Client: The target is RNA 2',3'-cyclic phosphodiesterase from Pseudomonadaceae.

Target sequence: MRDDTLRLFFALPCPPESAAAICAWRDALALGGRALAAEHLHLTLVFLGQQPRARLDELRRLAAGIEAAPFVLHLDRLDAGRHGLLWLAPSAPPAALERLAAQLRERLQAAGVDCDGRPLHPHLSLLRHAAARPAEAHPDFAWPVEAFALYASLPTPRGVRYRELGRWPLRASLQPPRHAAPP

Starting minibinder: MLERLFSKEELEILKKIKEVDPEKFEKLIKEIRESEKDGISFEEVFPDIYEFFKEARKILKKAQR

Structure prediction before any mutation:
Amino acid sequence: MRDDTLRLFFALPCPPESAAAICAWRDALALGGRALAAEHLHLTLVFLGQQPRARLDELRRLAAGIEAAPFVLHLDRLDAGRHGLLWLAPSAPPAALERLAAQLRERLQAAGVDCDGRPLHPHLSLLRHAAARPAEAHPDFAWPVEAFALYASLPTPRGVRYRELGRWPLRASLQPPRHAAPP
Amino acid sequence: MLERLFSKEELEILKKIKEVDPEKFEKLIKEIRESEKDGISFEEVFPDIYEFFKEARKILKKAQR
Repeated sequence: MRDDTLRLFFALPCPPESAAAICAWRDALALGGRALAAEHLHLTLVFLGQQPRARLDELRRLAAGIEAAPFVLHLDRLDAGRHGLLWLAPSAPPAALERLAAQLRERLQAAGVDCDGRPLHPHLSLLRHAAARPAEAHPDFAWPVEAFALYASLPTPRGVRYRELGRWPLRASLQPPRHAAPP
Repeated sequence: MLERLFSKEELEILKKIKEVDPEKFEKLIKEIRESEKDGISFEEVFPDIYEFFKEARKILKKAQR
């Protein structure tokens, strides 16, 4: 089967414990609509869109070179958008999150990869077509962010599904400070 | 912009739908523009992209007569 492109994005996968807690909290609100599955909860860092399949190895090598320390993301806002879309967001996004997304974009641009240049809008989608938004919901989730991943977005008869194509741990740079110039 | 979101096959369907059912095409374009303003992926907002193209293919089949 010939498939020249994949629809790709880089994202933070929600850890299983955080995903379970978020799903339980969301489901207790009984808002109706269509809930996202726990394994699909994520926060998009960079949307790449349709990319040649042949570029996958390059994207994986680029991702493996990312240097960013782990951090904690606090999801403490429940926001609503069009068509009953509800999502969690941080009221105070950590600078480390913005630096990770910026480093990815810079590396992608340097490699000539066309990607969405819009500023990061940190959000984790919960459900679509909610019948109501609770006026007094006060989420408070701590998400230990220790990795990021590359995903393909796959439309299916059961909805859009995400296939993980790679995952990389976050780690701070260990490169020592520069010394005097060599002799 | 649509080249970033859709495969070559999907783009060909969209070109044909624009001629045959422009209201369906304009609904999709509106959703894409709104998602770009919000910084939310249009997949997250547009509930069923698979069903959109399934319906589009049926419309194009009927229009071939």

Consultant: All structures and binding effects here are predictions from computer models, not measurements.

Client: Binder F6 grazes target Q50, and E44 hydrogen-bonds to target H123 and S125. Does F6Q/E44S strengthen binding?

Consultant: No, predicted binding gets far weaker, with no reliable docked position. Serine may be too short to replace glutamate's bonds, though F6Q could also contribute.

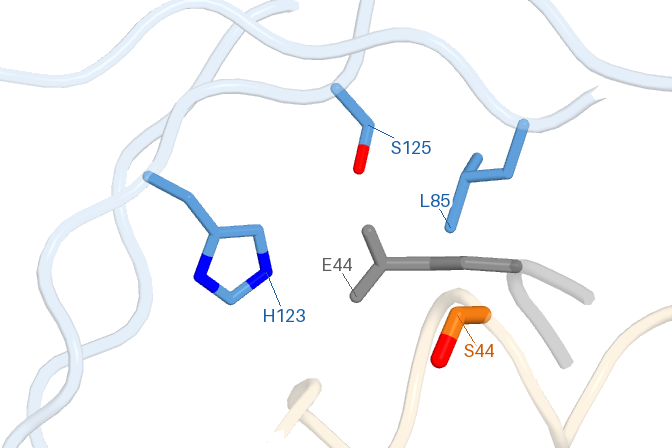
E44S near target L85, H123 and S125, with the old side chain gray, the new one orange and target residues blue. Each close-up shows one of several predicted models, with close polar atoms joined by dashes; the text goes by what most predictions agree on, which may be fewer bonds.

Client: Binder S7 brushes target Q50, while E31 forms a salt bridge with target R82 and a hydrogen bond with H83. Would S7N/E31Q bind any differently from the starting design?

Consultant: Yes, more strongly in the model, making it the best design so far. Both new side chains make only faint contact, but binder G39 gains a backbone bond to target H121, and S41 settles against target T44. The benefit may come from that resettling.

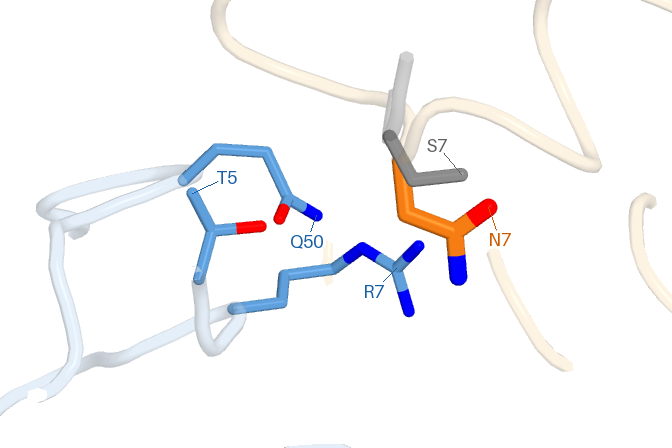
S7N beside target T5, R7 and Q50.

Client: I'm planning E34K/E43M. Binder E34 lies against target R82, and E43 hydrogen-bonds to target H42, T44 and Y162. What happens to binding?

Consultant: Predicted binding decreases. K34 puts a positive charge beside target R82, and M43 packs against target aromatic rings but loses the hydrogen bonds. Either could hurt.

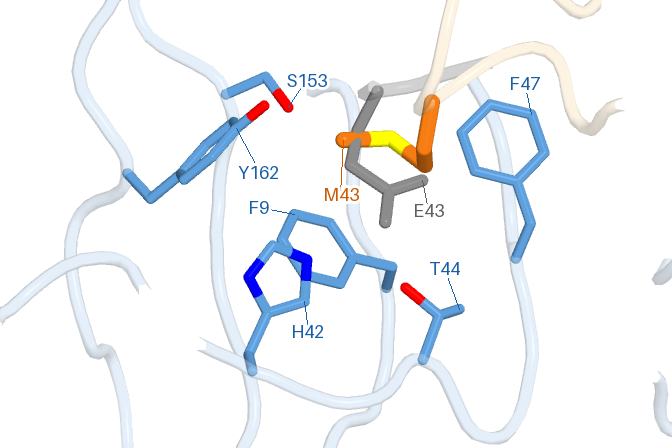
E43M among target F9, H42, T44, F47 and Y162.

Client: Binder F42 rests on target R7 and F47, next to E43 and its hydrogen bonds. Is F42W/E43V predicted to improve on the best design so far?

Consultant: No, it's a large step backward, and the model finds no convincing fit. Valine has no polar side-chain group and tryptophan adds bulk, but their effects can't be separated.

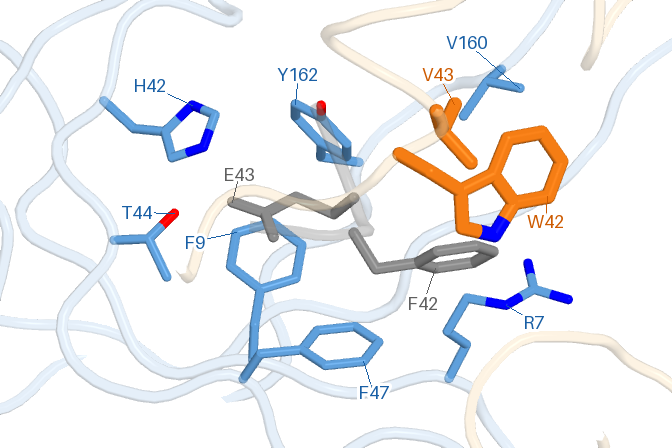
F42W/E43V laid onto the earlier design's pose, near target R7, H42, T44 and F47.

Client: Binder R4 makes a backbone bond with target Q50, and E34 leans on target R82. Does R4L/E34D strengthen binding?

Consultant: Yes, it's predicted to, and this becomes the best design so far. L4 keeps the backbone bond and nestles against target F47, G49, C115 and D116, a partly greasy patch that probably suits leucine. D34 stays by target R82 and adds a hydrogen bond to H83. Both may help.

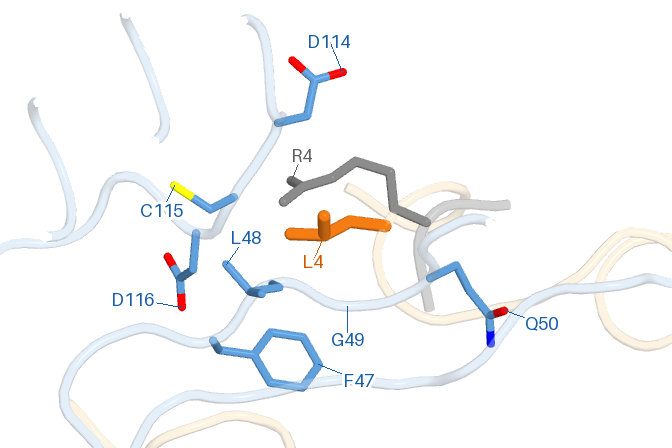
R4L against target F47, G49, Q50, C115 and D116.

Client: Binder E36 touches target R118 and bonds to it through the backbone. F46 sits against target R7, F47, S153 and V160. Would E36A/F46D bind any differently?

Consultant: Yes, more strongly by prediction, so both mutations join the best design so far. A36 preserves the contacts with target R118. D46 forms a salt bridge with target R7 and a hydrogen bond with S153, polar partnerships that a phenyl ring can't offer. That is a plausible source of the gain, though F46D isn't tested alone.

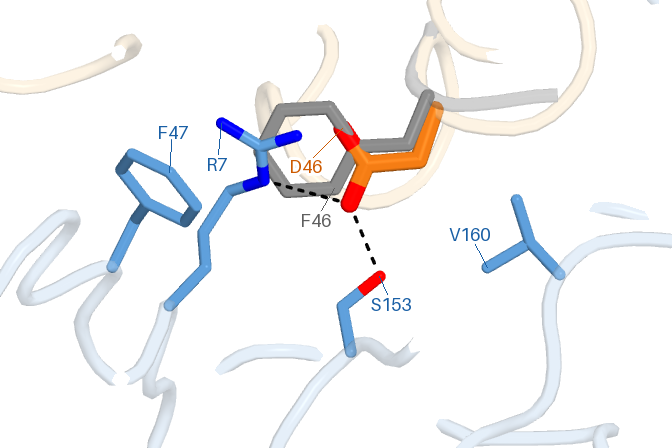
F46D near target R7, F47, S153 and V160.

Client: I'm planning E44D/P47E. Binder E44 bonds to target H123 and S125, and P47 touches target R128. What happens to binding?

Consultant: It stays put in the model, so neither is kept. D44 retains both bonds, suggesting a shorter acid can serve. E47 bonds to the backbone of target V160, with no net gain for the pair.

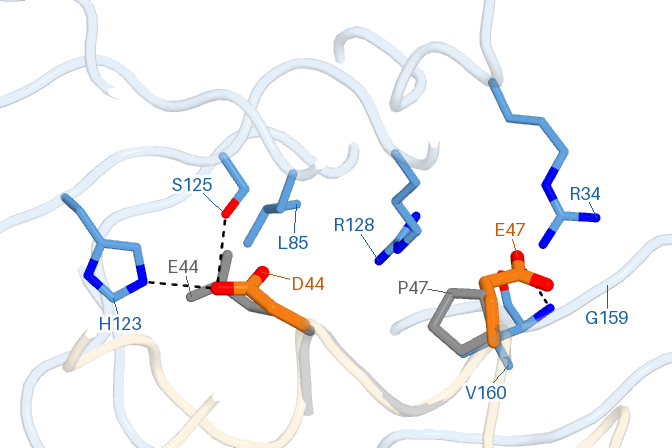
E44D/P47E near target H123, S125, R128 and V160.

Client: Binder E43 bonds to target H42, T44 and Y162, while Y50 lies on target P155 and V160. Is E43N/Y50N a predicted improvement?

Consultant: No, it's roughly equal and isn't adopted. N43 maintains those bonds, so polarity may matter more than charge there. N50 touches only target V160.

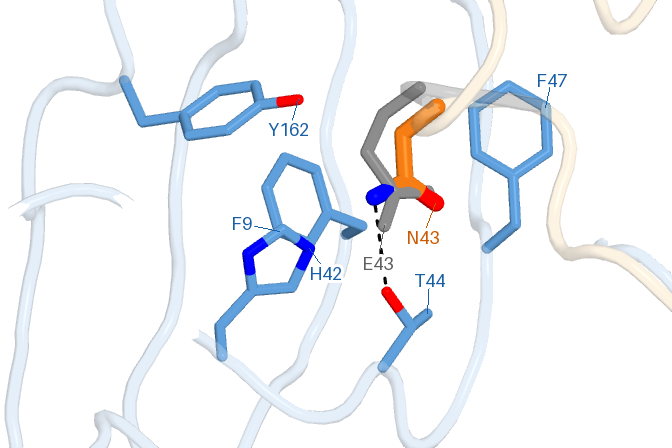
E43N among target F9, H42, T44, F47 and Y162.

Client: In the binder's loop, G39 makes a backbone bond to target H121, and S41 touches target T44. Does G39I/S41D strengthen binding?

Consultant: No, predicted binding gets much weaker. D41 bonds to target H123 and S125, which are E44's partners, while I39 has no lasting contact. Glycine allows backbone shapes that isoleucine resists, so the loop may be distorted, or the neighboring acids may compete.

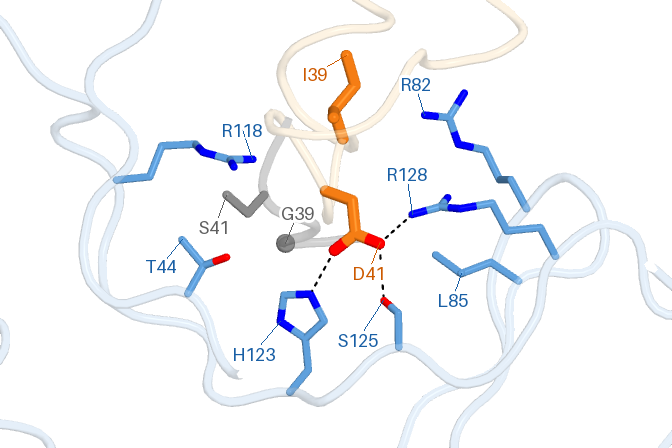
G39I/S41D near target T44, R118, H123 and S125.

Client: Binder Q31 rests on target H83, and F42 on target F47 and R118. Would Q31S/F42W bind any differently?

Consultant: Yes, far more weakly in the model. S31 loses touch with the target. W42 adds a hydrogen bond to target D116, but binder A36 comes away from target R118. Both mutants containing F42W fare very poorly, hinting that the larger ring crowds this site.

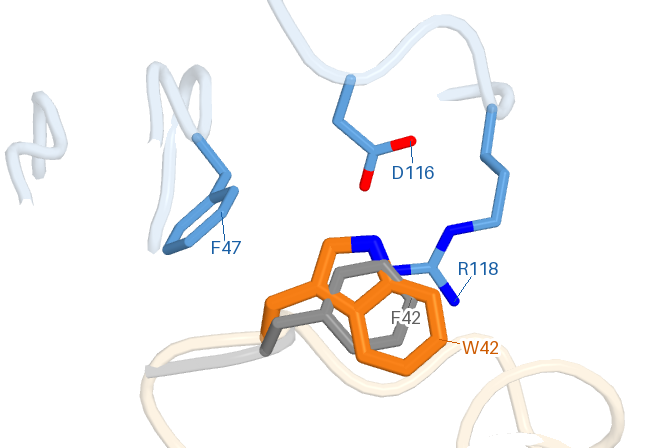
F42W beside target F47, D116 and R118.

Client: I'm planning Q31P/E44D, changing the binder's contacts with target H83 and with H123 and S125. What happens to binding?

Consultant: Predicted binding decreases. D44 keeps its bonds, whereas P31 has no stable contact. Proline tends to disrupt helices like this one, so it is the likelier cause.

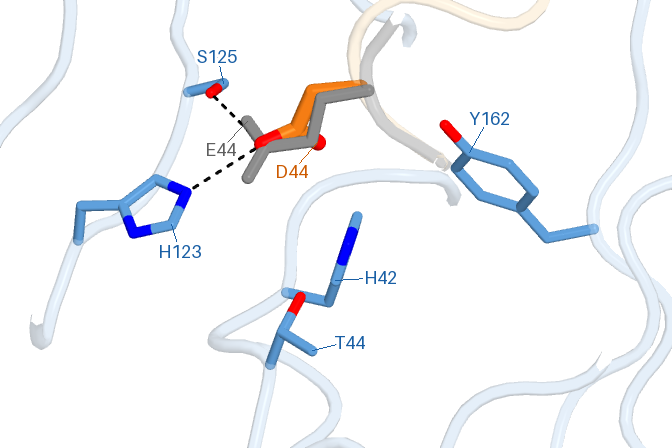
E44D near target H42, T44, H123 and S125.

Client: Binder L4 fits against target F47, G49, C115 and D116, and I40 against target L85, W87 and H123. Is L4I/I40L a predicted improvement?

Consultant: No, a step backward. I4 touches target L48 and C115 but leaves F47, while L40 keeps the same partners. These side chains differ only in branching, so shape probably matters at one or both sites.

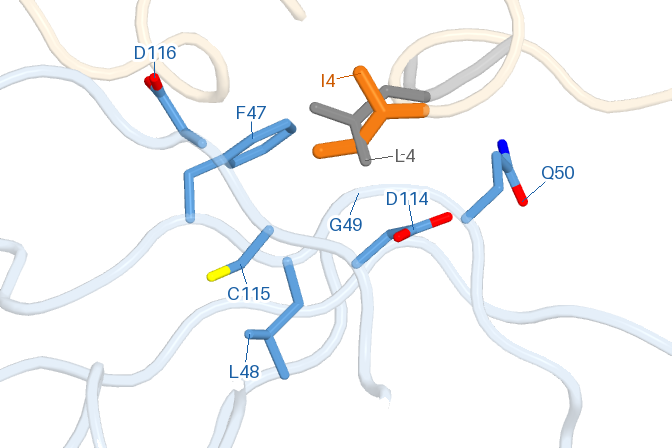
L4I near target F47, L48, Q50 and C115.

Client: Binder E9 touches target M1, and Q31 touches target H83. Does E9K/Q31L strengthen binding?

Consultant: No, predicted binding stays about the same, so neither is retained. K9 only skims target M1 and D3. L31 still lies on target H83, suggesting that a nonpolar side chain of similar reach can serve.

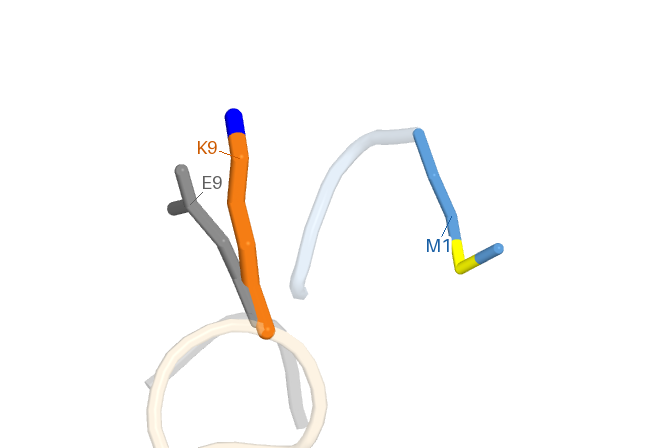
E9K beside target M1.

Client: Binder I40 sits on target L85, W87 and H123, and D46 pairs with target R7 and S153. Would I40L/D46S bind any differently?

Consultant: Yes, more weakly by prediction. L40 keeps its neighbors, but S46 loses the salt bridge and hydrogen bond. That fits a preference for an acid beside target R7, although I40L may share the blame.

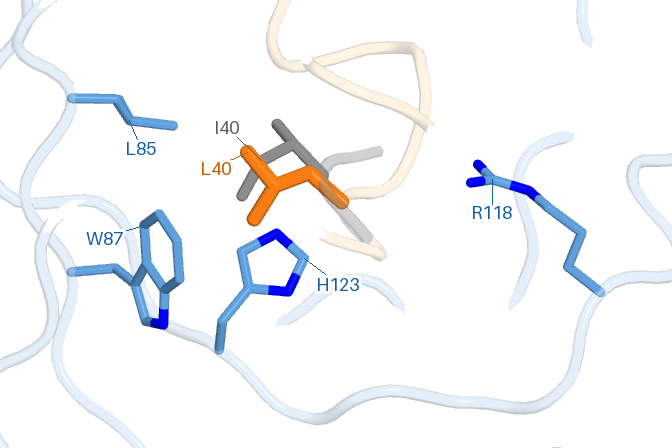
I40L among target L85, W87, R118 and H123.

Client: I'm planning L4R/I40L, altering the binder's packing at target F47 and C115 and at L85 and W87. What happens to binding?

Consultant: It's expected to decrease. R4 forms a salt bridge with target D114 but gives up leucine's packing. L40 again keeps its partners, yet every mutant carrying it loses binder A36's packing on target R118 and does worse. I40L is therefore suspect, though never tested alone.

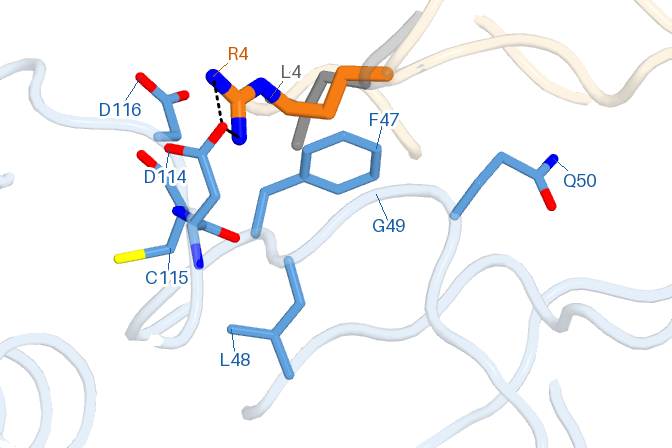
L4R near target F47, Q50, D114 and C115.

Client: Binder F6 just brushes target R7 and Q50, and E44 bonds to target H123 and S125. Is F6L/E44D a predicted improvement?

Consultant: No, it's roughly equal. L6 stays peripheral and D44 holds both bonds, again suggesting that either acid works.

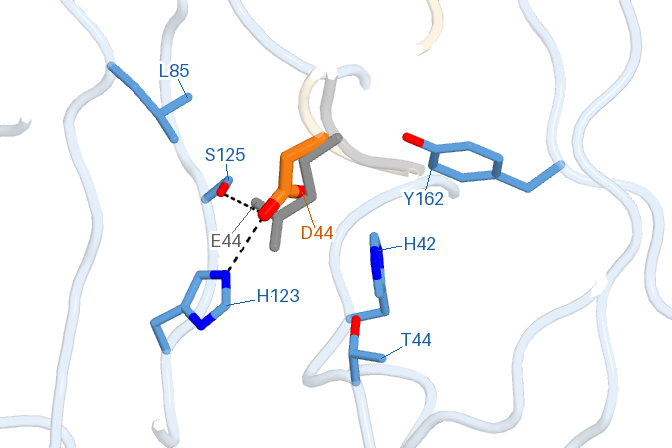
E44D near target H42, T44, H123 and S125.

Client: Which design is best overall?

Consultant: The one carrying R4L/S7N/E31Q/E34D/E36A/F46D. It is predicted to bind far better than the start, with a confidently modelled interface.

Final sequence: MLELLFNKEELEILKKIKEVDPEKFEKLIKQIRDSAKDGISFEEVDPDIYEFFKEARKILKKAQR

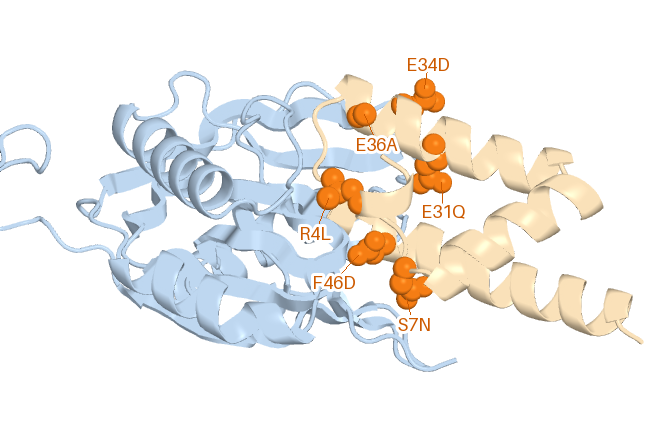
The final complex, with the target pale blue, the binder pale orange and side chains that differ from the start as orange spheres.

Client: What does this target want from a binder?

Consultant: The predictions favor polar side chains at the heart of the interface: glutamate or asparagine at binder position 43 for target H42 and T44, an acid at 44 for target H123 and S125, and aspartate at 46 for target R7 and S153. Around them, they favor leucine at 4 and phenylalanine at 42 against target F47, isoleucine at 40 against target L85 and W87, and glycine at 39. Near target R82 and H83, they favor aspartate at 34 and glutamine or leucine at 31.

They discourage lysine at 34, nonpolar residues at 43, serine at 44 or 46, tryptophan at 42, serine or proline at 31, isoleucine or arginine at 4, and the tested changes to the loop at 39 to 41. Because the mutations come in pairs, each preference remains an inference.